# A nanobody at the helical surface of RidA

The target is the enamine deaminase RidA: MASIRRIGSGAPWEEPFGYARAVELPNGLVLVAGCTSVVDGVIAEGGPYDQTVTAFGVALDALKSLGLGADSVVRTRMYLTHARDVEEVGRAHKELFGEVRPVSSMIIVSGFADPSLVVEVEVEAYRDPQEAPGAPGAPGAQGAHGA

The starting nanobody is: QVQLQESGGGLVQAGGSLTLSCAVSGLTSDIKIFGWFRQAPGKEREFVAAIKRSDGSTYYTDSVKGRFTISRDNAKNTVFLQMNSLKPEDTAVYYCAAGTVSSPSVITRGILYQYWGQGTQVTVSS

A model of the two together, with the target as the first chain:
């Protein structure tokens, strides 16, 4: 049976609460646990825009551990403590993923464990099996037709 | 997988020049941006320069504009930082970095660079 690959990040909650930073399923689906602007145990200062950029940076670092980048992201979820922050969070999302265009949700929640956190993000990614190694001899790329 | 190795650091007098090199191996199609960051003792790492892979657009922090030039040799997968008119304030460890997001508004954010070199020391004596 094909195995699920699990990676950790060393974050302090992973061991006590029994979760991984990311998992990759045999079919190429990758799930990234919720990320906030906490980096190396330190809450990065900043408002909703800055926290969103930092949180997605943490998620992208988890994808890097699996050899994937922002182009692999197919779904994002953003959990916000205040509806007034939707535009700032959305602007950060567009700057990060505007060309990738994942499916996405914003959800208003009552809060997080630390009251200075105003956004948490989740990422789902997909390892495209069609990604070629870049070799010229790759077969089957016949999209051409008679002009 | 992607690995970055800096070279070219050293001791130089104020007003002098150095060229830093970053050898890139294992480059994948998802890499969109290369950057240089620096960290002086007791300070946070700060953005210096970036070059966008797709079109070669370059970006610089204000304190180095007109003195530093970032460039890339595609054939050798090498990124360069030409540093001219060096000042004692430029003394730092310089890091090469690569990331998968290249939007100009966020390229100064180190958290968005997933791959980093080990750093090379630049010391500018007065």
């Amino acid at each position: 049976m094909a195995s699920i690959r699990r990676i950790g990040s060393g974050a302090p909650w992973e061991e006590p609460f029994g979760y991984a930073r990311a998992v990759e399923l045999p079919n190429g689906l990758v799930l990234v646990a919720g990320c906030t602007s906490v980096v190396d145990g330190v809450i990065a200062e900043g408002g909703p825009y800055d926290q969103t950029v930092t949180a997605f940076g943490v998620a992208l670092d988890a994808l890097k551990s699996l050899g994937l980048g922002a182009d692999s992201v197919v779904r994002t979820r953003m959990y916000l403590t205040h509806a007034r922050d939707v535009e700032e969070v959305g602007r950060a999302h567009k700057e990060l993923f505007g060309e990738v265009r994942p499916v996405s949700s914003m959800i208003i929640v009552s809060g997080f464990a630390d009251p200075s956190l105003v956004v948490e993000v989740e990422v789902e990614a997909y390892r495209d099996p069609q990604e070629a190694p870049g070799a010229p001899g790759a077969p089957g790329a016949q999209g051409a037709h008679g002009a | 997988q992607v690995q970055l190795q800096e070279s070219g650091g050293g001791l130089v007098q104020a007003g002098g020049s150095l060229t830093l090199s970053c050898a890139v191996s294992g480059l994948t199609s998802d890499i969109k941006i290369f950057g240089w960051f620096r960290q002086a003792p007791g300070k946070e790492r700060e953005f210096v320069a970036a070059i966008k892979r797709s079109d070669g657009s370059t970006y610089y922090t204000d304190s180095v504009k007109g003195r530093f030039t970032i460039s890339r040799d595609n054939a050798k997968n090498t990124v360069f930082l030409q540093m001219n008119s060096l000042k004692p304030e430029d003394t730092a460890v310089y890091y090469c970095a690569a990331g998968t997001v290249s939007s100009p508004s966020v390229i100064t954010r180190g958290i968005l660079y997933q791959y980093w070199g080990q750093g090379t020391q630049v010391t500018v004596s007065s």

Numbering runs sequentially along each chain, without an antibody scheme. All structures here are predictions, and the binding outcomes are calculated from them rather than measured.

## The site

The site is mostly helical, with some neighbouring loop residues. The nanobody's CDR3 loop supplies most of the contacts, laying Val101, Val106, Ile111 and Leu112 over a patch that includes RidA's Val39, Val53, Gly57 and Leu96. Charged target residues surround the patch, among them Asp50, Lys64 and Glu95. The CDR1 loop reaches RidA's Gly69 and Asp71, where the binder's Lys32 forms a salt bridge.

## Glutamine 114 to tyrosine

Changing glutamine 114 to tyrosine is expected to hurt greatly. The CDR3 glutamine rests against RidA's Leu60 and Lys64, whereas the candidate has no reliable placement on the target. A rigid ring may fit poorly where a slimmer, flexible chain lies.

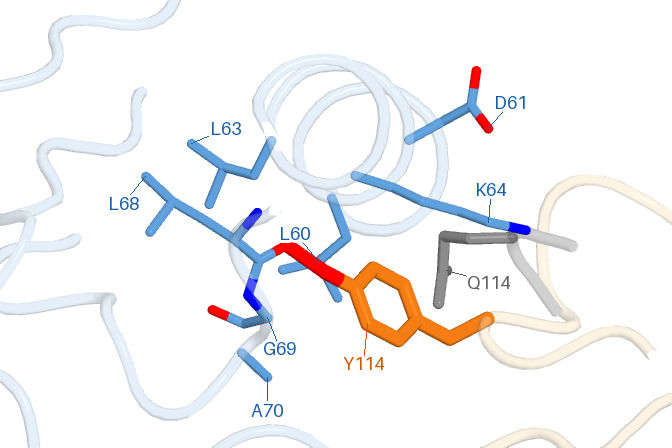
Glutamine 114 to tyrosine near RidA's Leu60 and Lys64, with the old side chain gray, the new one orange and target residues blue. In every panel, a dashed line is a polar contact in that particular model; some don't hold up in repeat predictions, and the text doesn't count them.

## Arginine 109 to phenylalanine, isoleucine 111 to valine

Together, arginine 109 to phenylalanine and isoleucine 111 to valine are strongly disfavored by the calculation. In the starting CDR3, Arg109 forms a salt bridge with RidA's Asp50, hydrogen bonds to Thr54 and touches Val53, while Ile111 covers Val39 and Gly57. Phenylalanine cannot make those polar bonds, and valine has less reach. Either could explain why no dependable complex emerges.

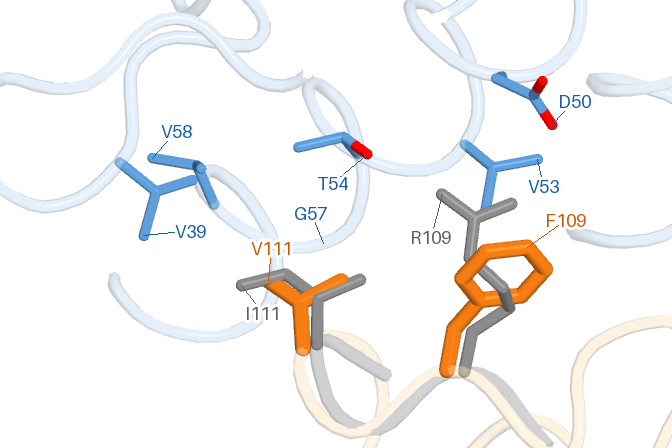
Phenylalanine 109 and valine 111 laid onto the earlier pose, near RidA's Val39, Asp50, Thr54 and Gly57.

## Threonine 100 to histidine, serine 105 to proline

With threonine 100 to histidine and serine 105 to proline, the nanobody is less likely to bind, by the model. Both CDR3 positions keep their neighbours, RidA's Gly69 and Glu95 respectively, but lose hydrogen bonds: position 100 to the Ala70 backbone, and position 105 to Glu95. New contacts from the binder's Ser103, Val106 and Gln114 apparently fail to compensate.

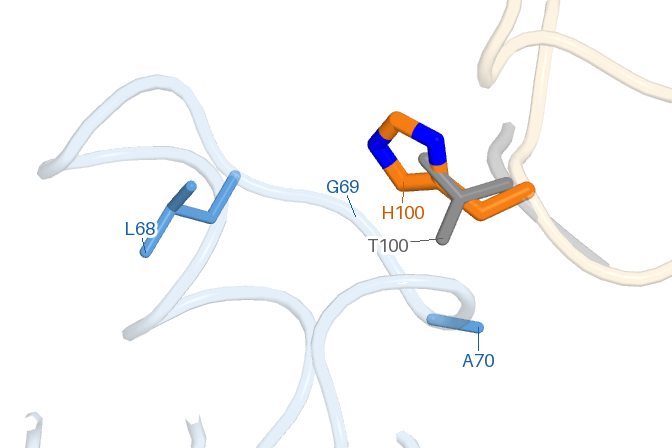
Threonine 100 to histidine beside RidA's Leu68, Gly69 and Ala70.

## Isoleucine 111 to aspartate, leucine 112 to proline

The calculation heavily disfavors isoleucine 111 to aspartate combined with leucine 112 to proline. The original pair covers nonpolar target surface, with Leu112 touching Val53 and Leu96, and the candidate's position is uncertain. Burying a charge and constraining the loop backbone are both plausible costs.

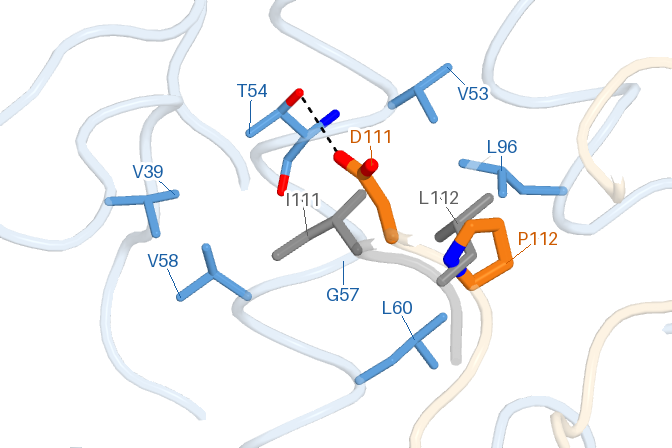
Aspartate 111 and proline 112 near RidA's Val39, Val53, Gly57 and Leu96.

## Leucine 112 to lysine

On its own, leucine 112 to lysine makes binding far less likely, by the model. No convincing arrangement replaces the leucine's packing against RidA's Val53 and Leu96. Those hydrocarbon side chains offer nothing to offset a charge, which suggests that this position needs a nonpolar residue.

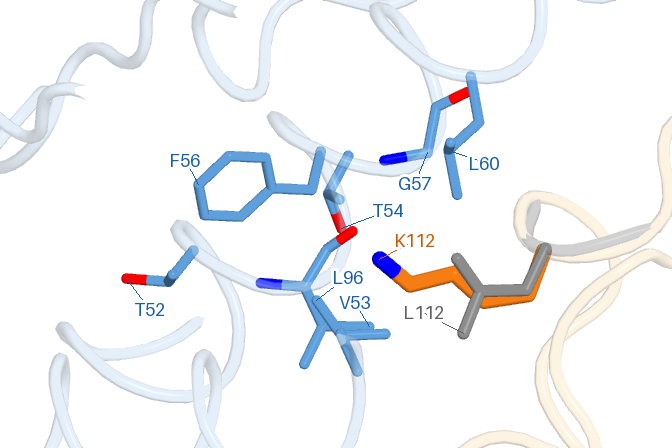
Leucine 112 to lysine laid onto the earlier pose, near RidA's Val53, Leu60 and Leu96.

## Isoleucine 111 to phenylalanine

Isoleucine 111 to phenylalanine is expected to hurt badly. The model cannot place this candidate with confidence, although the residue stays hydrophobic. Shape probably matters too: RidA's Gly57, lacking a side chain, allows a close approach that may suit isoleucine better than a broad ring.

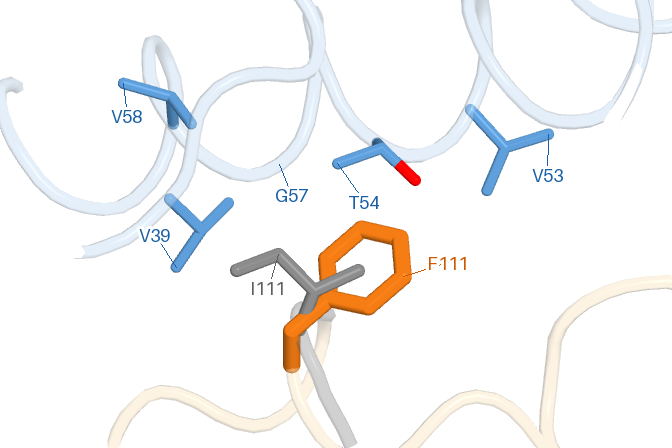
Isoleucine 111 to phenylalanine near RidA's Val39 and Gly57.

## Arginine 109 to isoleucine

The single mutation arginine 109 to isoleucine is sharply disfavored by the calculation, and the binding geometry becomes uncertain. Isoleucine could in principle pack against RidA's Val53, but it cannot replace the bonds to Asp50 and Thr54. Hydrophobic contact alone seems insufficient here.

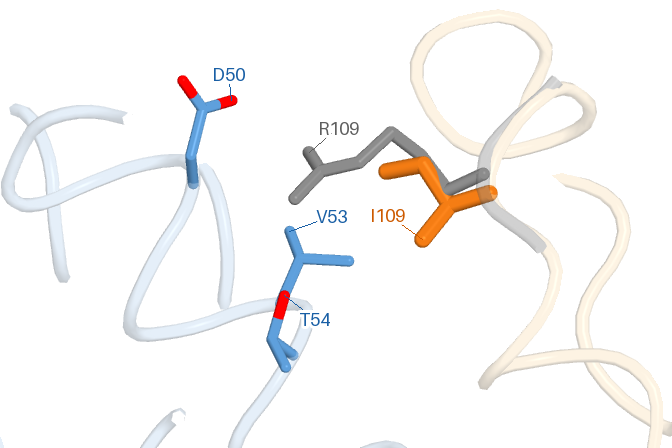
Arginine 109 to isoleucine beside RidA's Asp50, Val53 and Thr54.

## Arginine 109 to leucine, leucine 112 to glycine

A candidate carrying arginine 109 to leucine and leucine 112 to glycine is much less likely to bind, by the model. It gives up both the charged partner for RidA's Asp50 and a side chain covering Val53 and Leu96. It finds no well-defined position, and the two costs cannot be separated.

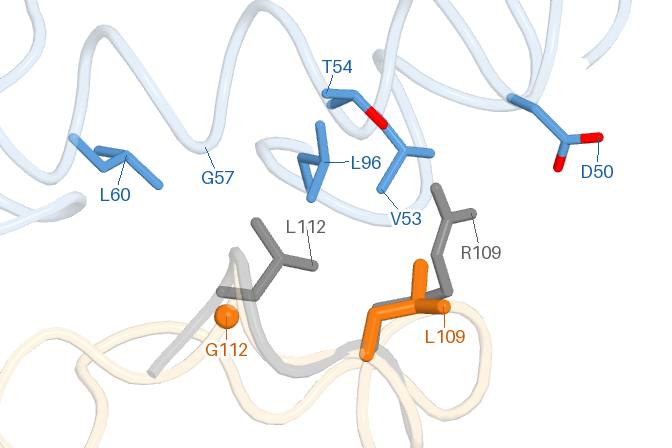
Leucine 109 and glycine 112 laid onto the earlier pose, near RidA's Asp50, Val53 and Leu96.

## Serine 105 to tyrosine

Serine 105 to tyrosine is expected to hurt severely. The serine hydrogen bonds to RidA's Glu95, while the candidate yields no trustworthy complex. Tyrosine also has a hydroxyl, but carries it on a bulky ring that may not fit. The starting nanobody remains the best design so far.

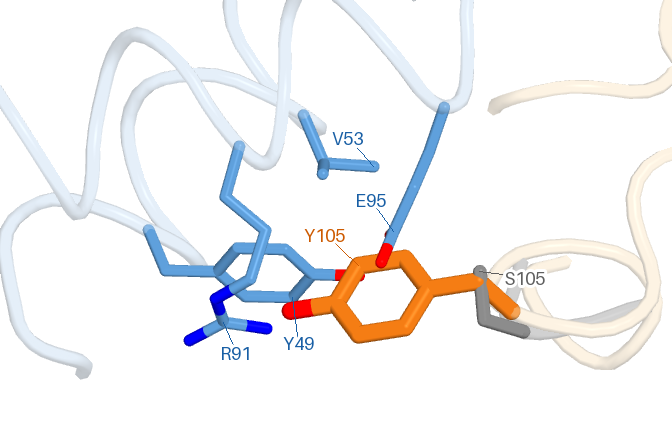
Serine 105 to tyrosine laid onto the earlier pose, near RidA's Tyr49, Arg91 and Glu95.

## Serine 29 to valine

Serine 29 to valine is favored by the calculation. This CDR1 serine only grazes RidA's Glu131, whereas valine packs against Leu68, a natural partner for a nonpolar side chain. That contact may outweigh a change next door, where the binder's Asp30 loses its hydrogen bond to the Gly69 backbone and sits near the like-charged Asp71. Val29 is carried forward.

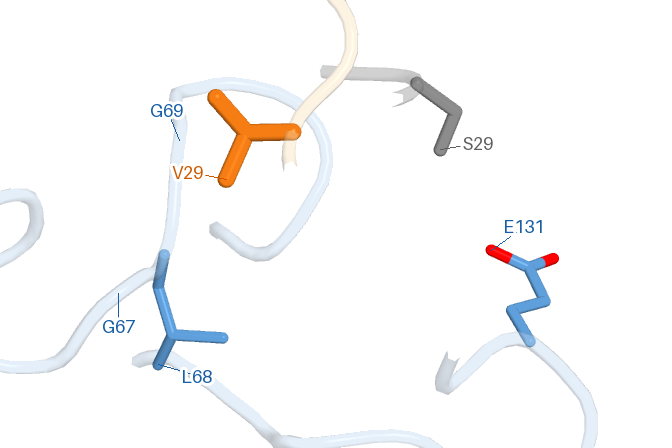
Serine 29 to valine near RidA's Leu68 and Glu131.

## Arginine 109 to histidine

Against the new best design so far, arginine 109 to histidine is expected to hurt. Histidine still touches RidA's Val53, but the Asp50 salt bridge and Thr54 hydrogen bond disappear. Shorter and mostly uncharged, it seems able to perform only the packing part of arginine's role.

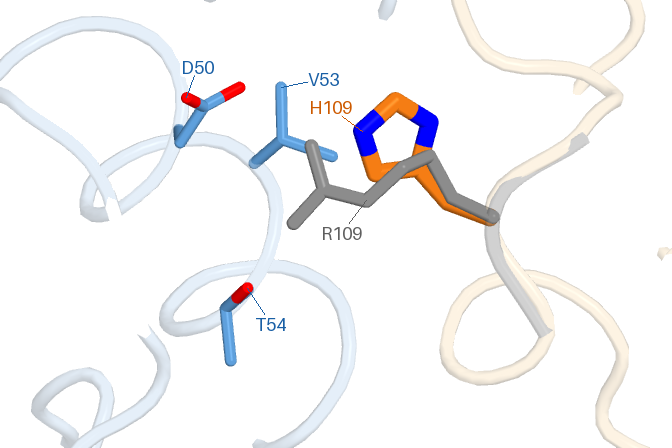
Arginine 109 to histidine beside RidA's Asp50, Val53 and Thr54.

## Isoleucine 33 to valine, serine 105 to lysine

By the model, isoleucine 33 to valine with serine 105 to lysine makes the nanobody more likely to bind. Position 33, in CDR1, has no steady target contact before or after. Lys105 packs against RidA's Glu95 in place of serine's hydrogen bond, and its flexible, positive chain may suit this acidic neighbour, although no salt bridge appears.

Elsewhere, the binder's Ser103 gains a hydrogen bond to Glu95, Val106 reaches Tyr49, and Ile111 reaches Thr54. Neither mutation can be credited alone, and both are kept.

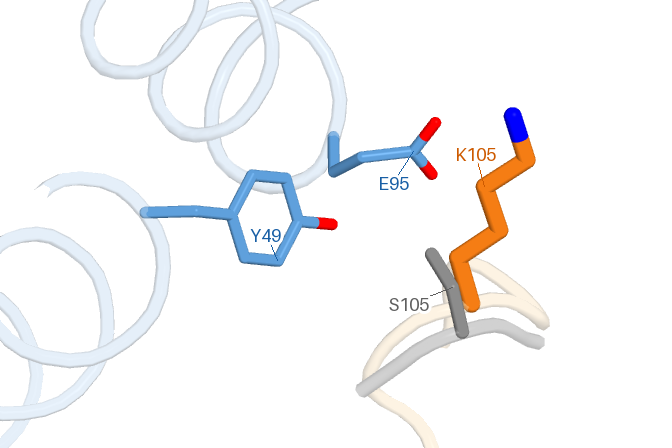
Serine 105 to lysine near RidA's Tyr49 and Glu95.

## Serine 103 to threonine, tyrosine 115 to tryptophan

Serine 103 to threonine with tyrosine 115 to tryptophan leaves predicted binding about the same. In CDR3, Thr103 still touches RidA's Glu95 but hydrogen bonds to its backbone instead, and Trp115 lies against Lys64 as tyrosine does. The binder's Val106 loses contact with Tyr49 and Val53. These conservative mutations are not retained.

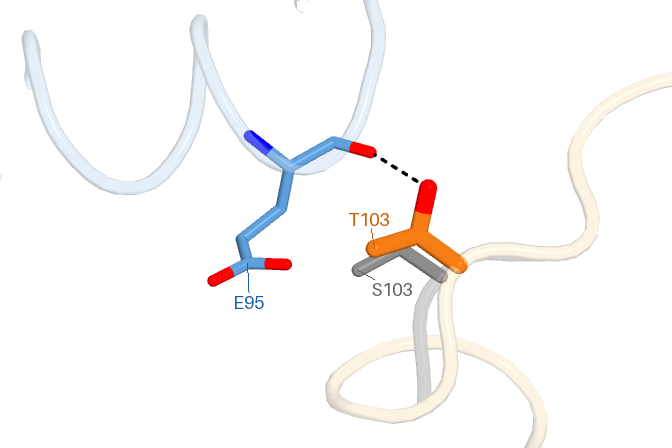
Serine 103 to threonine beside RidA's Glu95.

## Threonine 100 to alanine, arginine 109 to glutamine

Threonine 100 to alanine plus arginine 109 to glutamine is expected to do great harm, and the model settles on no clear complex. Alanine lacks a hydroxyl to offer RidA's Ala70 backbone, and neutral glutamine cannot form a salt bridge with Asp50. Either loss may contribute.

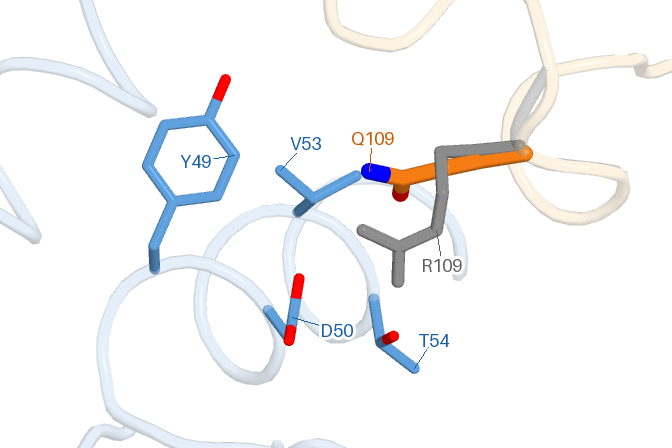
Arginine 109 to glutamine laid onto the earlier pose, near RidA's Asp50, Val53 and Thr54.

## Aspartate 30 to histidine

Aspartate 30 to histidine is expected to help. In the best design so far, this CDR1 aspartate lies near RidA's Asp71. Histidine hydrogen bonds to Asp71 and packs against it, Leu68 and Gly69, plausibly turning repulsion into attraction. The binder's Lys32 adds packing against Asp71 and Ser103 gains a bond to the Glu95 backbone, although Val29 no longer touches Leu68. His30 is kept.

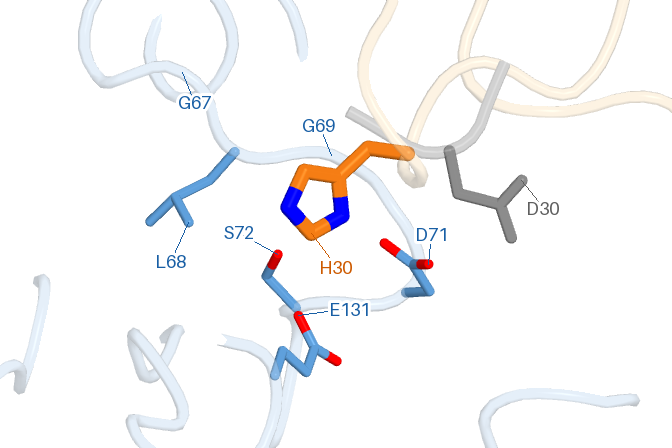
Aspartate 30 to histidine near RidA's Leu68, Gly69 and Asp71.

## The resulting design

The best design overall carries Val29, His30, Val33 and Lys105. It has a confidently predicted interface and is far more likely to bind than the starting nanobody, by the model.

Its sequence is: QVQLQESGGGLVQAGGSLTLSCAVSGLTVHIKVFGWFRQAPGKEREFVAAIKRSDGSTYYTDSVKGRFTISRDNAKNTVFLQMNSLKPEDTAVYYCAAGTVSSPKVITRGILYQYWGQGTQVTVSS

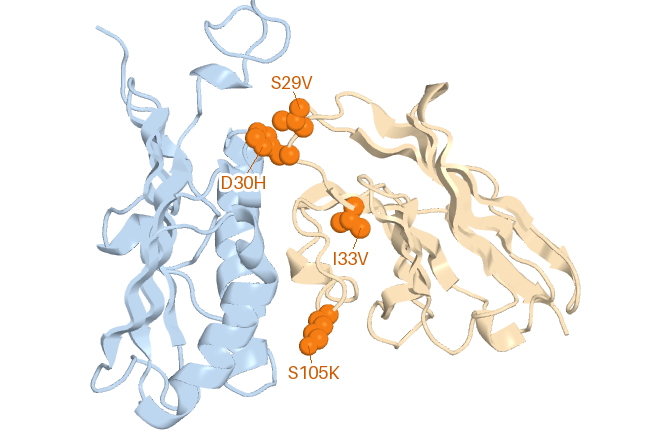
The final complex, with RidA pale blue, the nanobody pale orange and the side chains that differ from the start as orange spheres.

## What RidA asks of a binder

The predictions favor a CDR3 that combines close nonpolar fit with polar anchors. Arg109 supplies the length and charge to engage RidA's Asp50 and Thr54. Ile111 and Leu112 provide aliphatic packing over the target's Val39, Val53, Gly57 and Leu96, supported by Val101 and Val106. Thr100 bonds to the target's Ala70 backbone, while Gln114 and an aromatic residue at 115 lie along its Lys64.

Around this core, the predictions favor hydrogen-bond donors and positive groups facing RidA's acids: His30 and Lys32 at Asp71, and Ser103 and Lys105 at Glu95. Valine at 29 is preferred to serine, though its Leu68 contact does not persist. They disfavor replacing Arg109, putting a charge at 112, setting an acid beside the target's Asp71, and introducing large aromatic rings at 105, 111 or 114.